The target is a GCN5 family acetyltransferase.

Target sequence: MEITTNTVSAKGIKFSLVESDREIARAYLYLMHNDLHQEPFGLLEDVYVAEDNRGRGLGTQLVKQVIQEAREQGCYKLIATSRKSRSKVHQLYTRLGFQEHGLEFRIDF

Starting antibody Fv, with heavy chain (HC) and light chain (LC) each numbered sequentially: VH: EVQLVESGGGLVQPGGSLRLSCAASGFSILFYEMHWVRQAPGKGLEWVASIDKLFDSTSYADSVKGRFTISADTSKNTAYLQMNSLRAEDTAVYYCARLQIKVIGDGRVKYFAYWGQGTLVTVSS VL: DIQMTQSPSSLSASVGDRVTITCRASQSISNYLAWYQQKPGSAPSLLIYSASRLASGVPSRFSGSRSGTDFTLTISSLQPEDFATYYCQQTFNSSPFTFGQGTKVEIK

Co-folded model of the target and the binder:
């Protein structure tokens, strides 16, 4: 008995804030399709705000846009991950309606 | 499982005030624009107001600007329409509706897939 | 504001008839048009979005089409439960959204 493989699709959407030709903040939304659901699910990744632009609400603005895009794309869920040490990010996600759901497990190669 | 239930309608004199509520269940109003649409007796549908609570953005029809205020309380999952300086032409059944937005190609198609049952507001001497 | 002119304002038809309702926009609105059905004493319910896409659970006898700024709702074989008032709505500009005046479909 052999394991068979079939490719499934995904696409990424990058959200950027640019000021004076510099990217001062960004986030990524990945839309994942599998054959178990008609709808995609979303993965929010790599939210970043440049150090000298923090405190302006840019991260909140980006995450709100990602949530809106995931909903408009028809995602049945949106997953976000954050390091255990990033308590301010955890508070932001909770304020914006994310719930703690599971654990992230990571292998570095 | 999505349900919208309006309340707060009634009889009020011209110049009076009323506050309508739209209690939502089966989804969070944080993530969907909530809209009020009204229908005068025997007449068609007229859009009144909207709120996007995620972005704290509101919009109003010209006929109600300055008199009506839409708001939302996410902890109660309820949208509100505060109606002041009411006029006879405000007499209508008021529906709340949830806006659906769907990406189709390069476009973003909007429609009202879910409506409440409506609440009657009568403005009469 | 985008004006939606709907015709006819009413029509009488028999079960099994083909019924056509039209809606004209005062400017180009692409495919950003929805159709709603409303029965007496009830809220509107979505039939069609994006001019021609059937909402979930809507019978296949309903169809929508576009030609320029003219939009058509067709019921291929009218059923007893289809006697209602029908509204189009432009969804191109959301402030304000605007509706047609409605078309009442009556028995005979």
């Amino acid at each position: 008995m052999e394991i068979t493989t079939n490719t499934v699709s995904a696409k990424g959407i990058k959200f950027s804030l640019v000021e004076s030709d510099r990217e001062i903040a960004r986030a990524y939304l990945y839309l994942m399709h599998n054959d178990l659901h008609q709808e995609p699910f979303g993965l929010l990744e790599d939210v970043y705000v440049a150090e000298d632009n923090r405190g302006r609400g840019l991260g909140t603005q980006l995450v709100k846009q990602v949530i809106q895009e995931a909903r408009e794309q028809g995602c049945y869920k949106l997953i976000a991950t954050s390091r255990k040490s990033r308590s301010k990010v955890h508070q932001l996600y909770t304020r914006l309606g994310f719930q703690e759901h599971g654990l992230e497990f990571r292998i570095d190669f | 499982e999505v349900q919208l239930v309006e309340s707060g309608g009634g009889l009020v004199q011209p110049g009076g005030s009323l506050r309508l509520s739209c209690a939502a269940s089966g989804f969070s109003i944080l993530f969907y624009e909530m809209h009020w649409v009204r229908q005068a007796p025997g007449k068609g549908l007229e859009w009144v107001a909207s709120i996007d609570k995620l972005f704290d953005s509101t919009s109003y029809a010209d006929s109600v600007k300055g008199r009506f205020t839409i708001s939302a309380d996410t902890s109660k999952n309820t949208a509100y329409l505060q109606m002041n300086s009411l006029r006879a032409e405000d007499t209508a059944v008021y529906y709340c509706a949830r806006l659906q937005i769907k990406v189709i190609g390069d476009g973003r198609v909007k429609y009202f897939a879910y409506w409440g049952q409506g609440t009657l507001v009568t403005v009469s001497s | 504001d985008i004006q939606m002119t709907q015709s006819p304002s009413s029509l009488s038809a028999s079960v099994g008839d083909r019924v056509t309702i039209t809606c004209r926009a005062s400017q180009s609105i692409s495919n950003y048009l929805a159709w709603y059905q409303q029965k007496p004493g009830s809220a509107p319910s979505l039939l069609i979005y994006s001019a021609s896409r059937l909402a979930s659970g809507v019978p296949s006898r309903f169809s929508g089409s576009r030609s320029g700024t003219d939009f058509t709702l067709t019921i291929s074989s009218l059923q007893p439960e289809d006697f209602a008032t029908y509204y189009c709505q432009q969804t191109f500009n959301s402030s304000p959204f605007t509706f047609g005046q409605g078309t009442k479909v009556e028995i005979k």

All structures and binding outcomes here are computed predictions, and none has been measured.

## Design 1

In a word, the prediction for HC L99->F + HC I101->V is "better". Both positions are in CDR-H3. Valine keeps isoleucine's contact with target E72 using one carbon fewer, and position 99 makes no steady target contact before or after. The contacts do not explain the gain. The pair becomes the current lead.

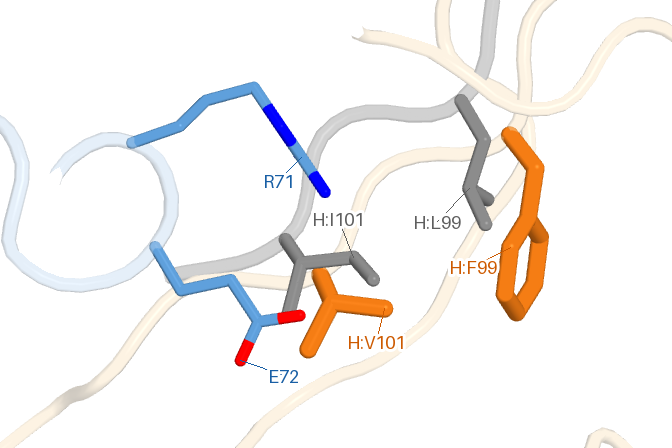
HC I101->V and HC L99->F near target R71 and E72, with old side chains gray, new ones orange and target residues blue. Each close-up shows one of several predicted models, with close polar atoms joined by dashes; the text goes by what most predictions agree on, which may be fewer bonds.

## Design 2

It seems that HC F31->L + HC V103->S is strongly unfavorable to predicted binding. In the lead, HC F31 in CDR-H1 rests against target I67 and G97, and its backbone hydrogen-bonds to R71. HC V103 lies against target E72 and Q73, with a backbone-to-backbone hydrogen bond to E72. The variant cannot be placed reliably, so lost nonpolar surface at either site is only a possible cause.

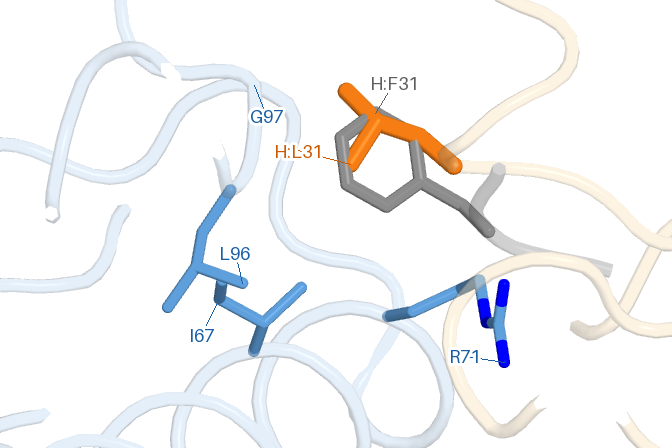
HC F31->L with target I67, R71, L96 and G97.

## Design 3

Modeled next is HC F31->R + HC F55->W, which appears to impair binding. HC R31 keeps the backbone bond to target R71 and adds a hydrogen bond to the G97 backbone, but loses the I67 contact. In CDR-H2, HC W55 still covers target K64 and Q65, reaches Q61, and hydrogen-bonds to Q68 where phenylalanine lay against it. The added polar bonds may not repay the lost nonpolar fit.

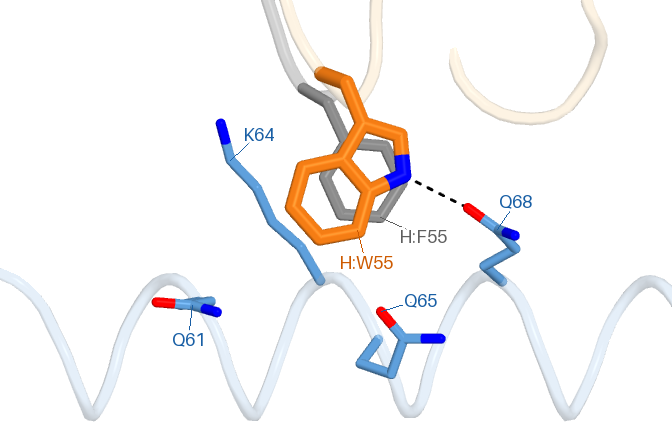
HC F55->W with target Q61, K64, Q65 and Q68.

## Design 4

The HC L54->I + HC F55->Q variant is predicted to bind much worse. HC I54 retains the backbone bond to target K64 and the I67 contact, but trades side-chain contact with K64 for L96. HC Q55 hydrogen-bonds to target Q68 and gives up the ring's coverage of K64, Q65 and Q68. Both substitutions uncover K64, suggesting that its long aliphatic stem is a useful surface to bury.

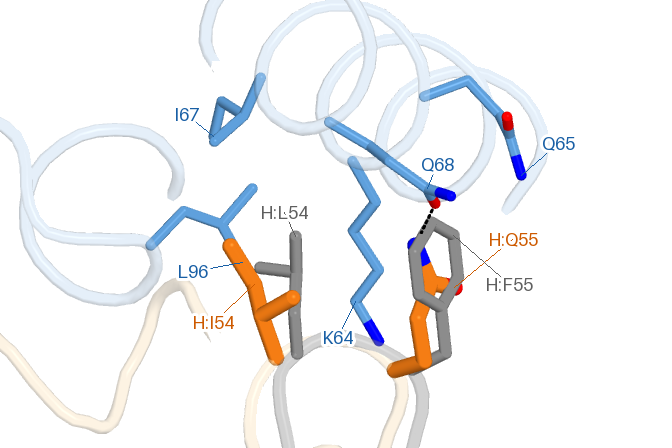
HC L54->I and HC F55->Q with target K64, Q65, I67, Q68 and L96.

## Design 5

In this binder, HC Y32->H + HC K102->E leaves predicted binding about the same. Histidine lies against target R71 as tyrosine does, so a smaller ring seems adequate. HC 102 only grazes target E72 with either charge, which may be why the reversal is tolerated. Neither substitution is kept.

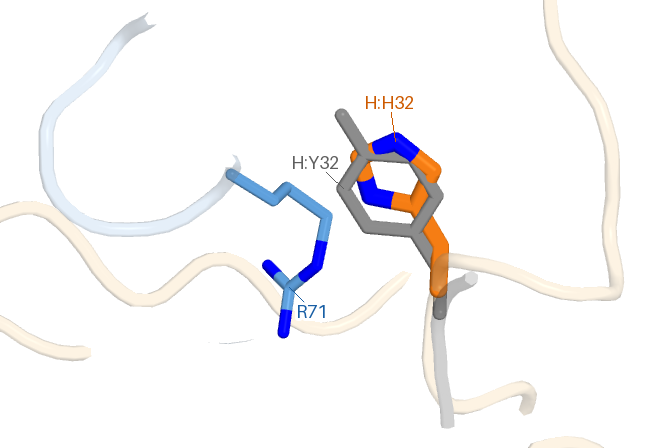
HC Y32->H beside target R71.

## Design 6

The one-word forecast for HC E33->P + LC T91->V is "better". Neither the CDR-H1 position nor the CDR-L3 position has a steady target contact, before or after. An indirect effect on loop shape is conceivable, but the contacts offer no explanation. Both substitutions join the current lead.

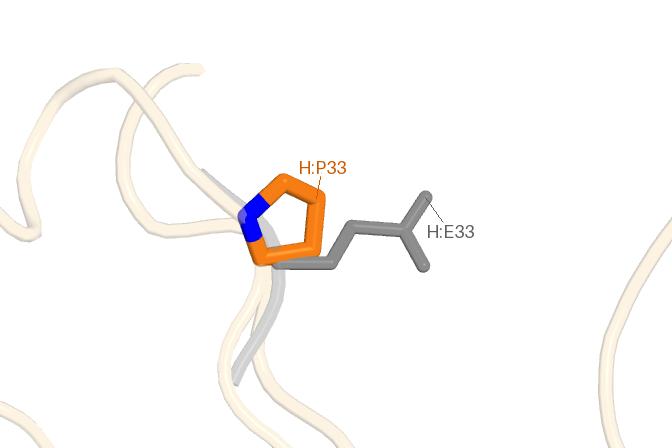
HC E33->P, with no target residue close enough to be drawn.

## Design 7

Placed in the current lead, HC V101->T + HC A113->D looks favorable to modeled binding. Threonine, similar in shape to valine but more polar, keeps the contact with target E72. HC 113 stays clear of the target. The unchanged HC Q100 gains a hydrogen bond to target R71, so CDR-H3 may be settling into a better position. Both substitutions carry forward.

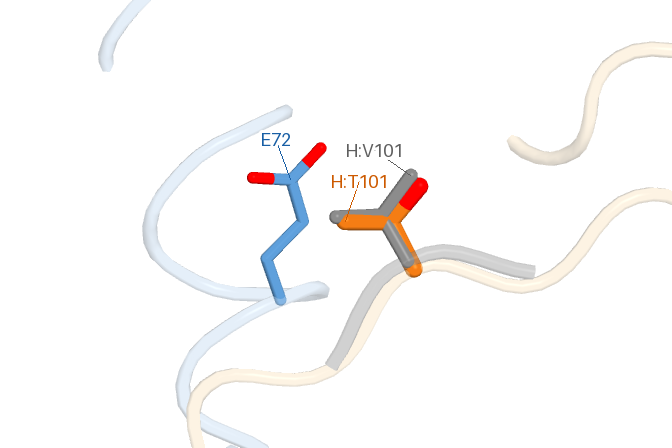
HC V101->T beside target E72.

## Design 8

Here the model has HC D52->G + HC L54->V, and it appears to impair binding severely. Glycine removes a glancing contact with target Q68 and may loosen CDR-H2. The shorter HC V54 keeps its backbone bond and side-chain contact with target K64 but no longer reaches I67. A new salt bridge from HC D56 to target K64 does not rescue the design.

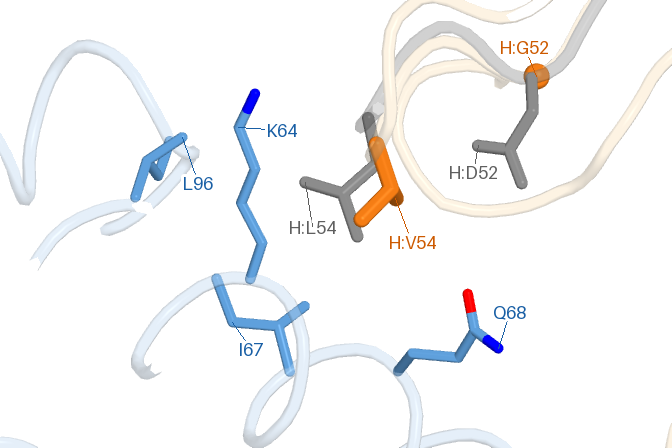
HC L54->V and HC D52->G with target K64, I67, Q68 and L96.

## Design 9

With HC Y32->R + HC F55->T, the interface is expected to bind far worse. The pair removes the ring against target R71 and the ring across K64, Q65 and Q68, and no dependable binding arrangement emerges. Arginine could repel target R71, and threonine is probably too small to replace phenylalanine, but the two effects cannot be separated.

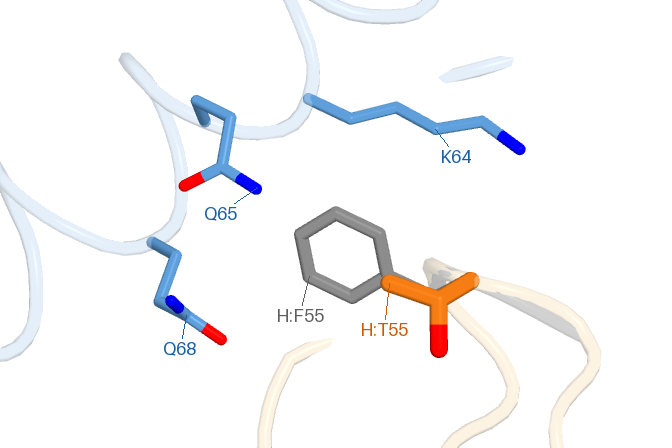
HC F55->T laid onto the earlier design's pose, with target K64, Q65 and Q68.

## Design 10

HC F31->W + HC T101->G reduces predicted binding. Tryptophan keeps the contacts with target I67 and R71, adds G97, and hydrogen-bonds to the L96 backbone. The salt bridge from HC D56 to target K64 also appears. Glycine, however, only brushes target R71 and E72, where threonine sits firmly against E72. That loss, or a more flexible CDR-H3, may outweigh the additions, though tryptophan could share the blame.

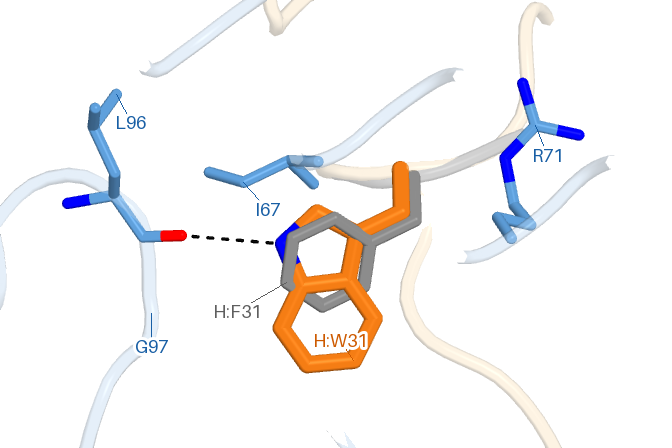
HC F31->W with target I67, R71, L96 and G97.

## Design 11

Summed up briefly, HC Y32->G + HC L54->S is predicted to be much worse. It strips away the ring against target R71 and the leucine side chain against K64 and I67. The modeled complex is too uncertain to read new contacts from, but such small residues are unlikely to cover either patch.

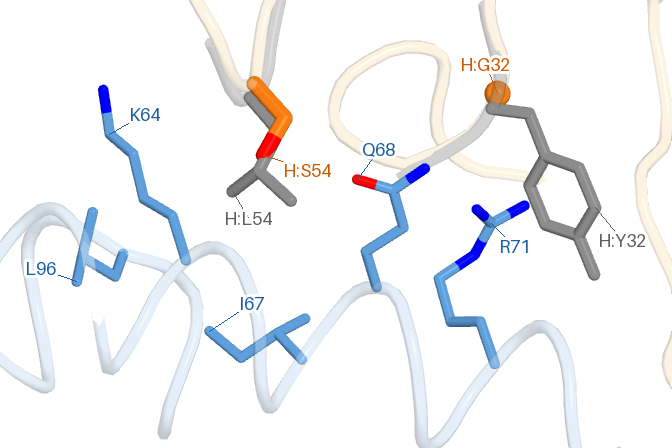
HC L54->S and HC Y32->G with target K64, I67, Q68, R71 and L96.

## Design 12

It seems that HC P33->E + LC P96->V is largely inconsequential for predicted binding. Restoring glutamate removes proline's marginal contact with target R71 in the current lead, and LC 96 has no steady contact either way. This casts doubt on proline as the source of the gain in Design 6, although the LC substitution could mask a loss. Both prolines stay.

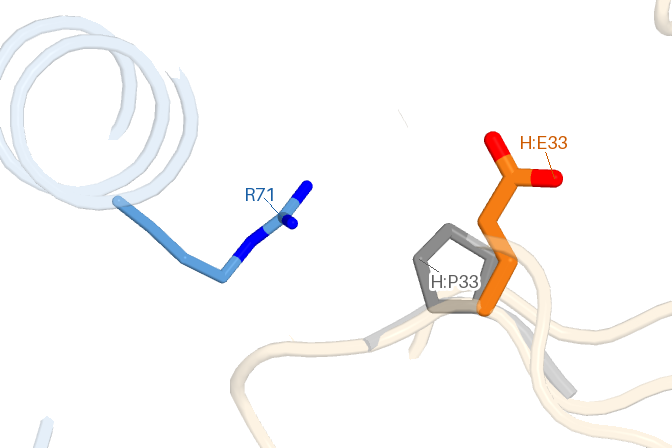
HC P33->E near target R71.

## Design 13

This model carries HC L30->N + HC P33->Y, which appears to weaken binding greatly. In the lead, HC L30 only skims target L96 and G97, and HC P33 skims R71. Those light contacts hardly explain the result, and the variant has no trustworthy docked position. Tyrosine might crowd the interface, or asparagine might suit the surface by target L96 poorly.

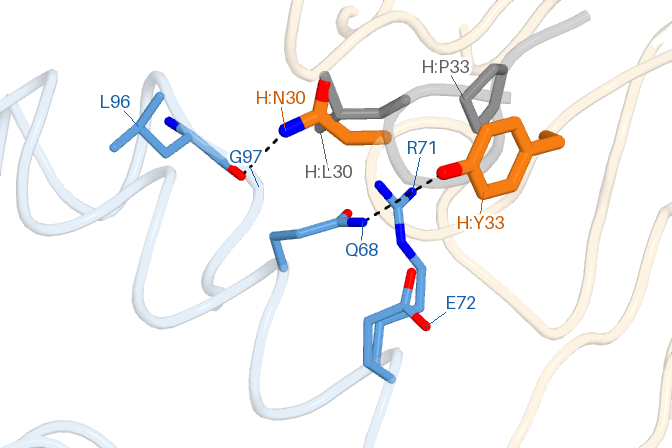
HC L30->N and HC P33->Y with target Q68, R71, E72, L96 and G97.

## Design 14

The HC G107->R + LC S95->T variant is predicted to bind essentially no differently. Neither position engages the target steadily, before or after. Although neighboring HC R108 pairs with target E69 and E72, the added arginine finds no lasting partner. The current lead is unchanged.

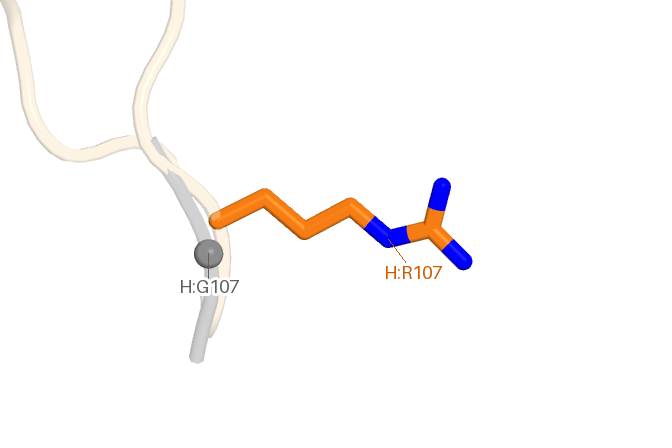
HC G107->R, with no target residue near enough to be shown.

## Design 15

In this binder, HC L54->F + HC R108->F sharply reduces computed binding. Phenylalanine cannot replace the salt bridges from HC R108 to target E69 and E72. At HC 54, a rigid ring may fit poorly where leucine nestles against target K64 and I67. The variant's placement is uncertain, so both explanations remain inferences.

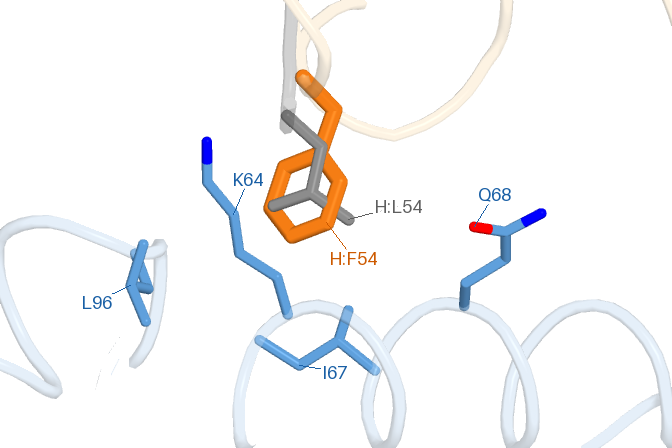
HC L54->F with target K64, I67, Q68 and L96.

## Design 16

For HC Y32->W + HC D52->Y, the predicted verdict is "better". Tryptophan preserves the contact with target R71 and offers its guanidinium group a broader aromatic face. Where aspartate scarcely reaches target Q68, HC Y52 both lies against it and hydrogen-bonds to it. That is the clearest change in contacts, though either substitution may contribute. The pair becomes the current lead.

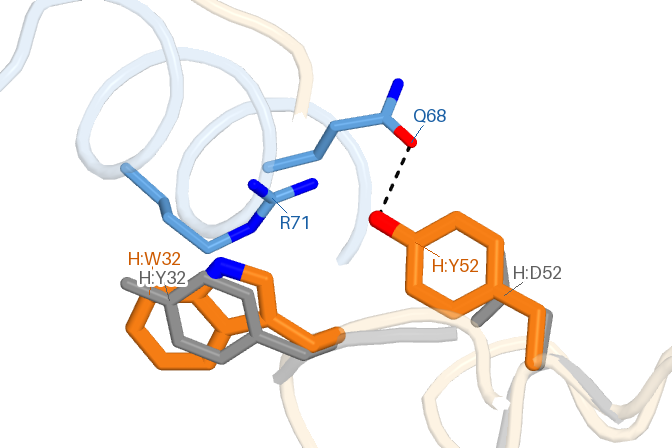
HC D52->Y and HC Y32->W with target Q68 and R71.

## Design 17

Added to the current lead, HC L30->F + HC F55->Y seems to make little difference to predicted binding. HC F30 contacts target L96, as leucine does in this lead. HC Y55 keeps a ring against target K64 and Q68 and adds a hydrogen bond to Q68, but loses Q65, which may be an even trade. Neither is kept.

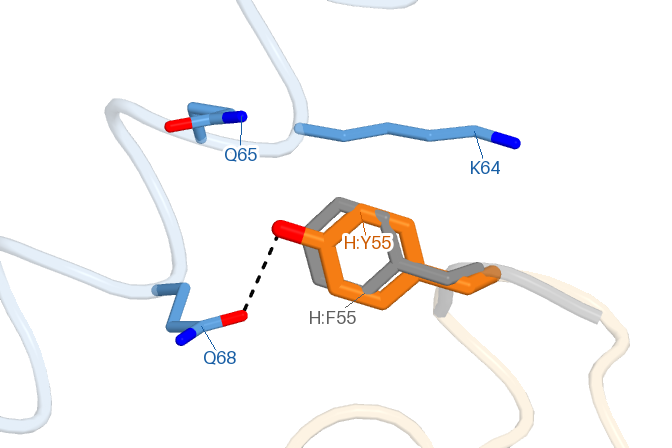
HC F55->Y with target K64, Q65 and Q68.

## What the predictions favor

Design 16 is the best overall, with a confidently modeled interface and far better predicted binding than the start. It carries HC Y32->W + HC E33->P + HC D52->Y + HC L99->F + HC I101->T + HC A113->D + LC T91->V.

Final sequence: VH: EVQLVESGGGLVQPGGSLRLSCAASGFSILFWPMHWVRQAPGKGLEWVASIYKLFDSTSYADSVKGRFTISADTSKNTAYLQMNSLRAEDTAVYYCARFQTKVIGDGRVKYFDYWGQGTLVTVSS VL: DIQMTQSPSSLSASVGDRVTITCRASQSISNYLAWYQQKPGSAPSLLIYSASRLASGVPSRFSGSRSGTDFTLTISSLQPEDFATYYCQQVFNSSPFTFGQGTKVEIK

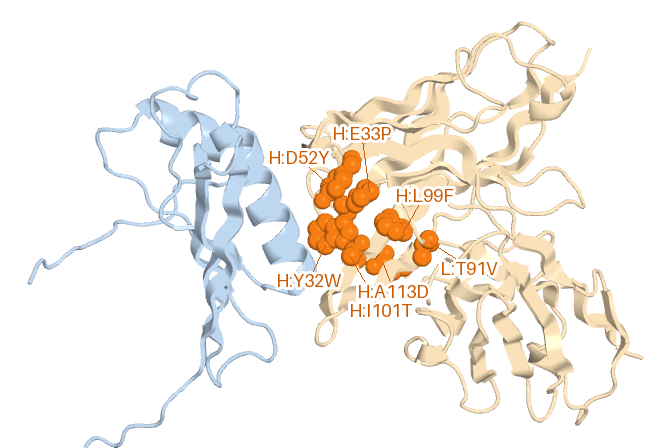
The whole final complex, with the target pale blue, the binder pale orange and side chains that differ from the start as orange spheres.

The HC carries the modeled interface, gripping the helical stretch from target K64 to Q73 and nearby L96. Because substitutions come in pairs, preferences at single positions are inferred.

Around target K64, Q65, I67 and L96, the predictions favor nonpolar cover: leucine at HC 54, phenylalanine at HC 31, leucine or phenylalanine at HC 30, and phenylalanine or tyrosine at HC 55. Every design that replaces HC L54 or HC F31 fares worse.

For target Q68 and R71, they favor rings backed by hydrogen bonds: HC Y52 at Q68, and an aromatic HC 32, tryptophan in the best design, alongside HC Q100 at R71. At target E69, E72 and Q73, they favor the positive charge of HC R108, a small branched residue such as threonine at HC 101, and HC V103 with its backbone bond.

The predictions argue against shrinking these contact residues to glycine or serine, removing the charge at HC 108, or giving up nonpolar contact for an extra hydrogen bond. Charge changes at peripheral HC 102 and 107 bring no evident benefit.